Designing an antibody Fv against an excisionase family protein

The target was an excisionase family protein from Enterobacteriaceae: MAAPQVVYNVGWVVGEGLMALTGLPKRQLKAYRQERWIEGVHFKRVPAKENAEIERATIWYFYPLIDQFIQDA

The starting Fv, numbered sequentially along each chain, was: VH: EVQLVQSGAEVKKPGASVKVSCKASGYKFTFFFIYWVRQAPGQGLEWIGEIDPKDGDANFNEKFKSRATLTVDTSTSTAYLELSSLRSEDTAVYYCARLFINDYWGQGTLVTVSS VL: DIQMTQSPSSLSASVGDRVTITCKASQNIGLFVAWFQQKPGKAPKGLIRSVSILFSGVPSRFSGSGSGTDFTLTISSLQPEDFATYYCQQFKDDPVTFGQGTKVEIK

All structures and effects were computed rather than measured, with each outcome drawn from a comparison of predicted interfaces.

1. The first step changed heavy-chain Lys54 to Phe and light-chain Val96 to Tyr. The lysine lay against target Glu35 and Arg36, while the valine had no lasting contact. Predicted affinity increased over the start, and this design became the reference, the best so far. Phe54 kept both neighbours, and Tyr96 reached target Pro25. Removing a positive charge beside target Arg36 may have helped, as may covering the proline with a ring.

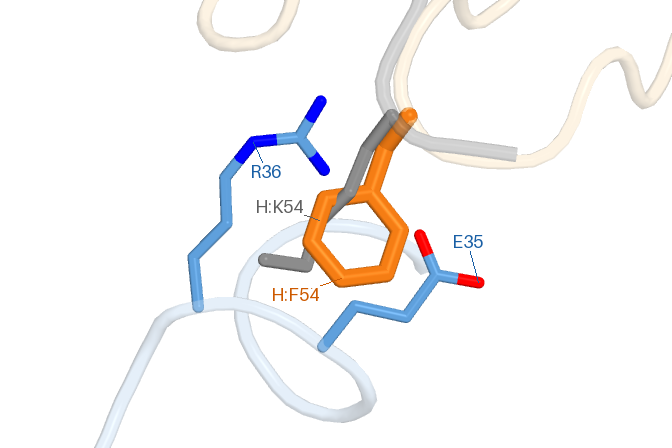
Heavy-chain Lys54 to Phe beside target Glu35 and Arg36, with the old side chain gray, the new one orange and target residues blue. Throughout, dashed lines are the polar contacts of just the one model drawn; the text counts only contacts that most of the models share.

2. Next came heavy-chain Tyr35 to Ile, heavy-chain Ile101 to Thr and light-chain Phe91 to Leu. Tyr35 hydrogen-bonded to target Gln28, Ile101 touched target Ile70, and Phe91 covered target Gly23, Leu24 and Pro25. The variant was expected to be a weaker binder and was dropped. Thr101 kept its contact, but Ile35 and Leu91 only grazed the target, suggesting that the smaller side chains fell short.

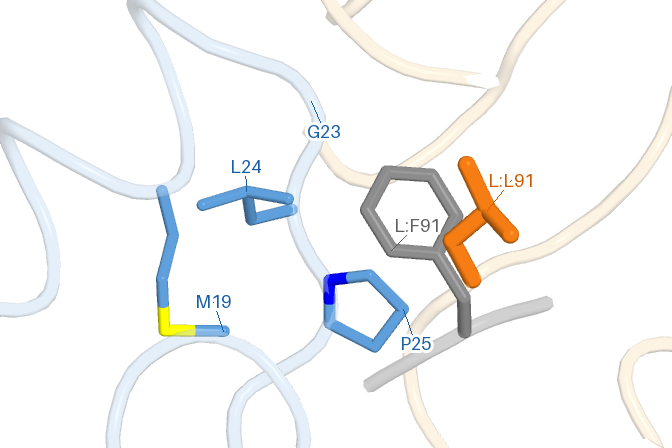
Light-chain Phe91 to Leu, with target Met19, Gly23, Leu24 and Pro25.

3. A single mutation, heavy-chain Ile101 to Asp, altered the side chain resting on target Ile70. It was predicted to be damaging, so the reference stood. Aspartate only brushed target Thr22 and Ile70, and light-chain Arg49 lost its hydrogen bond to the target Thr22 backbone. A charged group probably suited this largely nonpolar patch poorly.

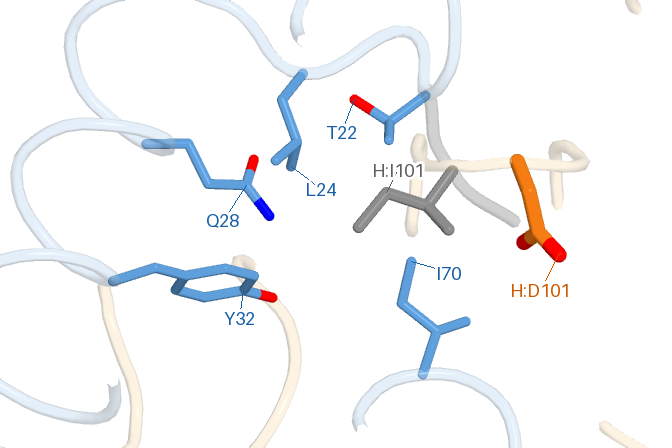
Heavy-chain Ile101 to Asp, with target Thr22, Leu24 and Ile70.

4. Heavy-chain Phe32 to Leu replaced a ring that touched target Ala73. This design was expected to be a stronger binder and became the reference. Leu32 met target Tyr32 and Ile70 instead, and heavy-chain Phe33 also gained target Tyr32, although light-chain Asp93 lost its salt bridge to target Lys26. The smaller side chain may have let the loop settle more closely.

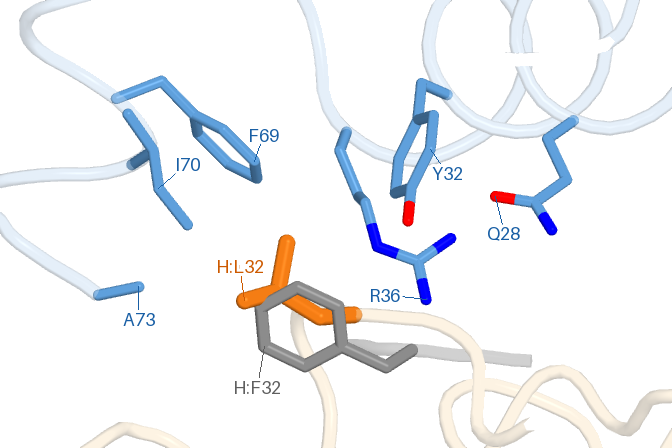
Heavy-chain Phe32 to Leu, with target Tyr32, Ile70 and Ala73.

5. This step paired heavy-chain Phe33 to Glu with light-chain Phe32 to Thr. The first ring lay over target Gln28, Ala31 and Tyr32, the second over target Glu16, Met19 and Ala20. Predicted affinity decreased sharply, and neither mutation was kept. The Fv could not be placed reliably, so its new contacts were unknown. Losing hydrophobic surface on both chains was a plausible cause.

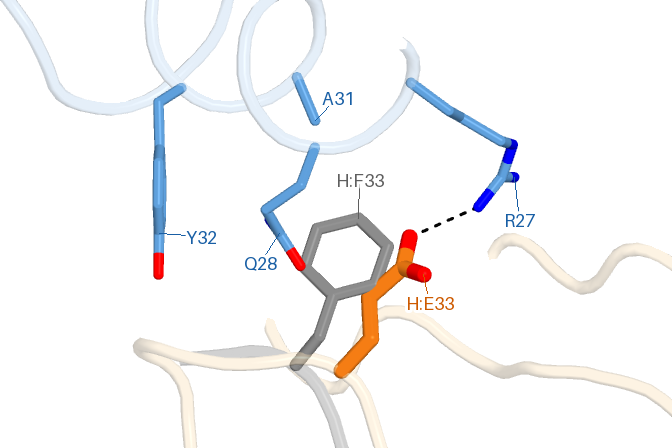
Heavy-chain Phe33 to Glu, with target Arg27, Gln28, Ala31 and Tyr32.

6. Three heavy-chain mutations followed: Phe33 to Asn, Tyr35 to Asn and Arg98 to Tyr. Phe33 covered target Gln28, Ala31 and Tyr32, Tyr35 bonded to that glutamine, and Arg98 skimmed target Ile70. The set was predicted to be severely damaging and was discarded. Asn33 hydrogen-bonded to target Gln28, while Asn35 and Tyr98 found no stable partner. The new bond apparently could not replace the lost packing.

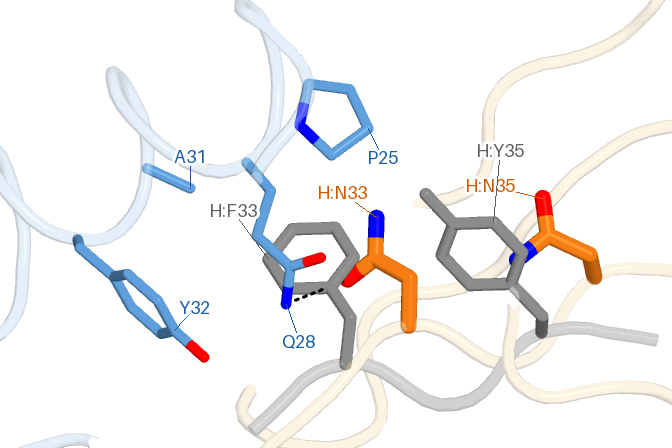
Heavy-chain Phe33 to Asn and Tyr35 to Asn, with target Pro25, Gln28, Ala31 and Tyr32.

7. Heavy-chain Phe31 to Ile changed a residue that leaned on target Phe69 and Ala73 and bonded through its backbone to target Arg36. Predicted affinity decreased, and phenylalanine stayed. Isoleucine retained those partners, though heavy-chain Lys28 lost target Ala73. The contacts explained little, but a flat ring may have fitted better against target Phe69.

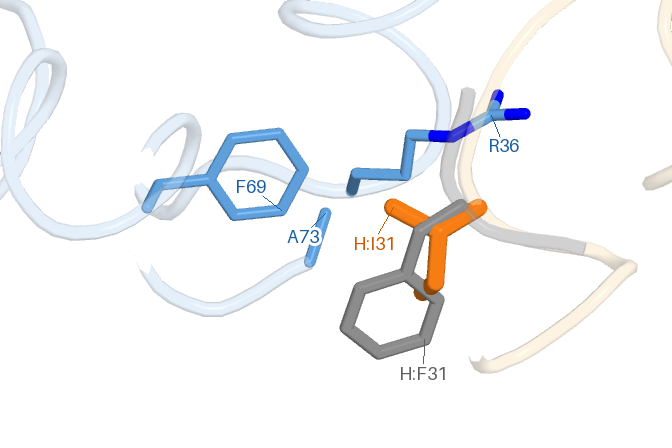
Heavy-chain Phe31 to Ile, with target Arg36, Phe69 and Ala73.

8. Heavy-chain Thr30 to Asn came with light-chain Tyr96 to Phe. The threonine's backbone bonded to target Arg36, and the tyrosine sat on target Pro25. The result was expected to be a weaker binder, leaving the reference unchanged. Both interactions survived and light-chain Asp93 regained its salt bridge to target Lys26, so the contacts did not account for the decline.

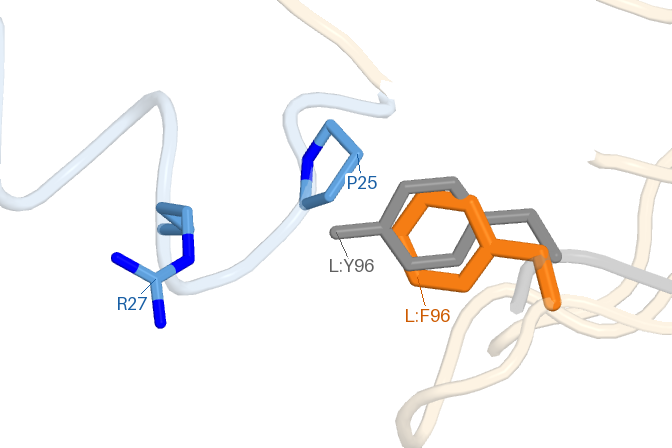
Light-chain Tyr96 to Phe, with target Pro25 and Arg27.

9. The next pair was heavy-chain Phe100 to Met and light-chain Ser50 to Asp. Phe100 nestled among target Thr22, Leu24, Tyr32, Trp37, Ile66, Phe69 and Ile70, while Ser50 hydrogen-bonded to the target Ala20 backbone. A large decrease in predicted affinity ruled the pair out. Met100 scarcely reached target Leu24, and Asp50 lost the hydrogen bond. Either vacating the hydrophobic pocket or placing a charge near the target backbone could have been responsible.

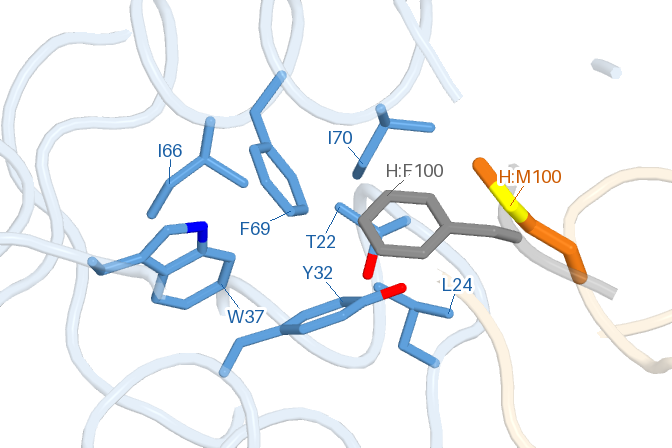
Heavy-chain Phe100 to Met, with target Leu24, Tyr32, Trp37, Ile66, Phe69 and Ile70.

10. Heavy-chain Lys28 to Arg exchanged one positive side chain for another against target Ala73. The mutation was predicted to be damaging, and the reference held. Arginine touched the same alanine and no other contact changed, leaving no evident cause.

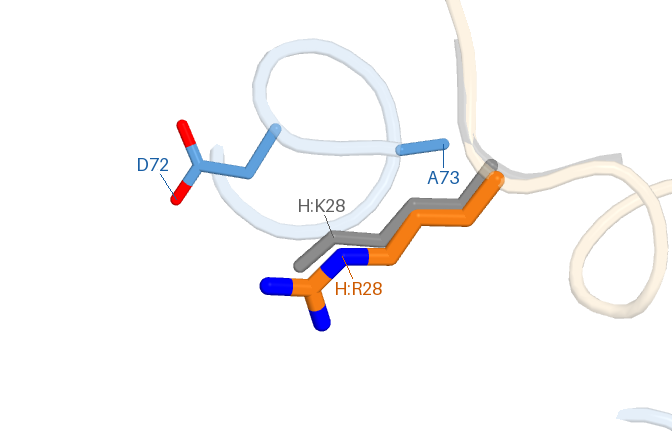
Heavy-chain Lys28 to Arg, with target Asp72 and Ala73.

11. This step combined heavy-chain Phe33 to Tyr, Asp52 to Thr and Ile101 to Val. Phe33 covered target Gln28, Ala31 and Tyr32, and Asp52 formed a salt bridge with target Arg36, close to target Glu35. Ile101 now touched target Thr22 and Tyr63. The variant was expected to be a much weaker binder and was set aside. No dependable binding geometry emerged. The cost may have come from removing the salt bridge or disturbing closely fitted packing.

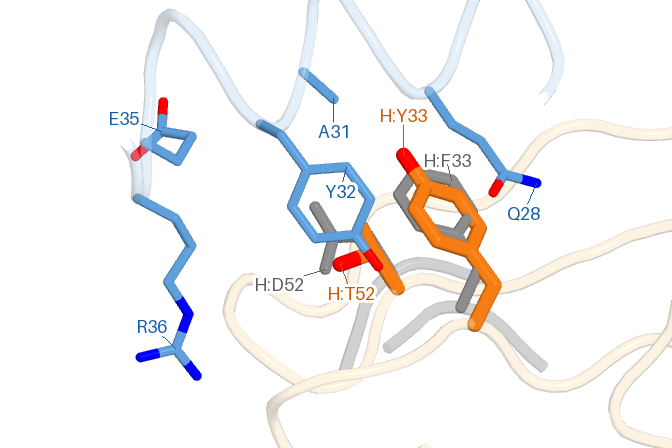
Heavy-chain Phe33 to Tyr and Asp52 to Thr, with target Gln28, Ala31, Tyr32, Glu35 and Arg36.

12. Heavy-chain Lys28 to Arg returned alongside light-chain Phe32 to Leu and Phe91 to Trp. Lys28 touched target Ala73, Phe32 covered target Glu16, Met19 and Ala20, and Phe91 met target Gly23 and Leu24. The combination was predicted to be advantageous, and all three entered the reference. Trp91 spanned target Met19, Gly23 and Pro25, light-chain Leu32 kept the old ring's partners, and Arg28 merely grazed target Asp72. Heavy-chain Leu32 and Phe33 lost their packing against target Tyr32. The broader tryptophan ring may have helped, but it was never tested alone.

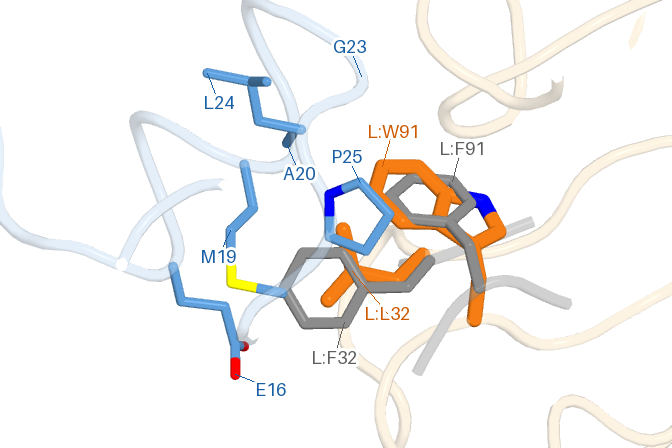
Light-chain Phe91 to Trp and Phe32 to Leu, with target Glu16, Met19, Ala20, Gly23 and Pro25.

13. Heavy-chain Phe100 to Ile and Ile101 to Met were joined by light-chain Leu32 to Thr. In this reference, Phe100 and Ile101 lay along the target loop from Gly23 to Pro25, and Leu32 covered target Glu16, Met19 and Ala20. Predicted affinity decreased, so none was retained. Ile100 met target Leu24, Tyr32 and Ile70, and Met101 met target Thr22 and Ile70, but Thr32 hardly reached target Met19. The new heavy-chain contacts perhaps failed to offset the lost light-chain packing.

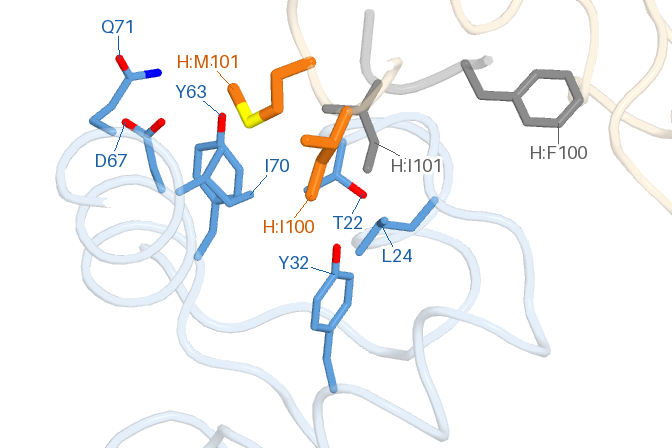
Heavy-chain Ile101 to Met and Phe100 to Ile, with target Thr22, Leu24, Tyr32 and Ile70.

14. Heavy-chain Arg28 to Ile and Phe54 to Leu came together. The arginine skimmed target Asp72, and the ring rested on target Glu35 and Arg36. This pair was predicted to be damaging and was not adopted. Both replacements kept those neighbours. Heavy-chain Tyr35 and Asp52 regained polar contacts, while heavy-chain Phe31 lost its packing against target Arg36 and Phe69, which may have mattered more.

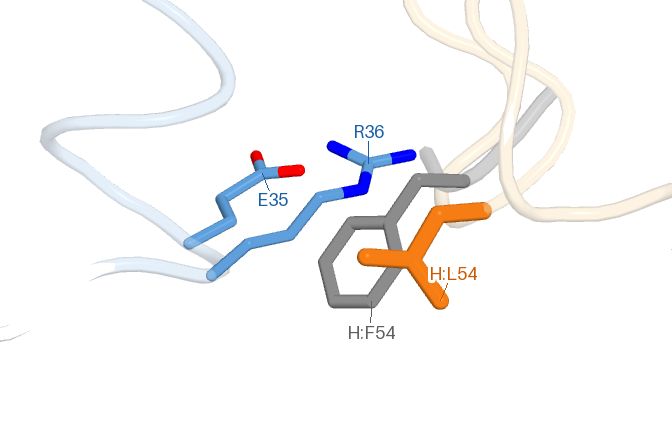
Heavy-chain Phe54 to Leu, with target Glu35 and Arg36.

15. Heavy-chain Phe33 to Thr was combined with light-chain Asp93 to Ala and Tyr96 to Trp. Phe33 lay across target Arg27, Gln28 and Ala31, Asp93 paired with target Lys26, and Tyr96 sat on target Pro25. Predicted affinity decreased steeply, and the reference stood. Thr33 hydrogen-bonded to target Gln28, Ala93 lost contact, and Trp96 stayed on the proline. The missing ring and salt bridge were the likeliest causes.

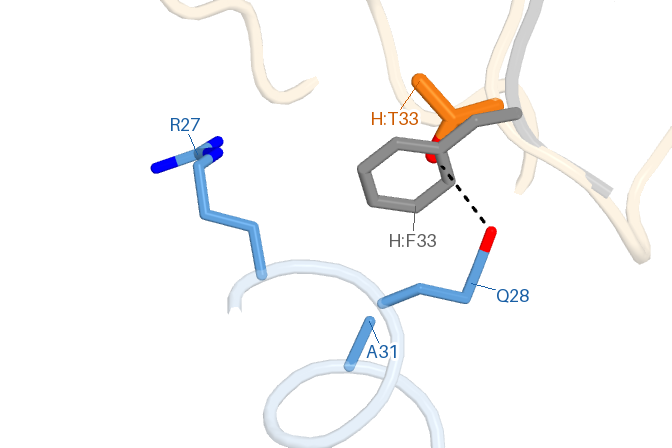
Heavy-chain Phe33 to Thr, with target Arg27, Gln28 and Ala31.

The best design overall came from step 12: VH: EVQLVQSGAEVKKPGASVKVSCKASGYRFTFLFIYWVRQAPGQGLEWIGEIDPFDGDANFNEKFKSRATLTVDTSTSTAYLELSSLRSEDTAVYYCARLFINDYWGQGTLVTVSS VL: DIQMTQSPSSLSASVGDRVTITCKASQNIGLLVAWFQQKPGKAPKGLIRSVSILFSGVPSRFSGSGSGTDFTLTISSLQPEDFATYYCQQWKDDPYTFGQGTKVEIK

It carried heavy-chain Lys28 to Arg, Phe32 to Leu and Lys54 to Phe, with light-chain Phe32 to Leu, Phe91 to Trp and Val96 to Tyr. It was expected to be a much stronger binder than the start, with moderate confidence in the modelled interface.

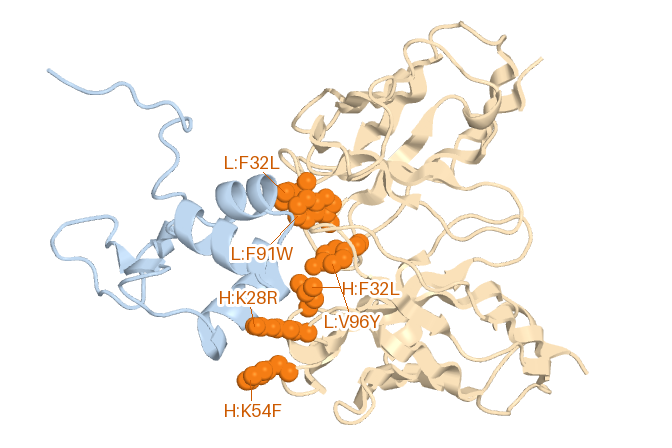
The final complex, with the target pale blue, the binder pale orange and side chains that differ from the start as orange spheres.

Against this target, the predictions favored broad hydrophobic packing. On the heavy chain, that meant Phe31 against target Phe69 and Ala73, Phe33 over target Arg27, Gln28 and Ala31, and Phe54 beside target Glu35 and Arg36. The target loop from Gly23 to Pro25 was best covered by heavy-chain Phe100 and Ile101 with light-chain Trp91 and Tyr96. Bigger was not always better: leucine outperformed phenylalanine at heavy-chain position 32 and preserved the contacts at light-chain position 32. Around this core, the favored design paired heavy-chain Glu50 and Asp57 with target Arg27, and light-chain Asp93 with target Lys26, while light-chain Arg49 and Ser50 bonded to the target backbone.

The predictions disfavored aspartate at heavy-chain position 101, isoleucine at heavy-chain position 31 and, on its own, arginine at heavy-chain position 28. They also argued against replacing heavy-chain Phe33, Tyr35 or Phe100, or putting threonine at light-chain position 32, although that evidence came only from combined mutations. Most consistently, every design that gave up heavy-chain Phe33 was predicted to bind far more weakly.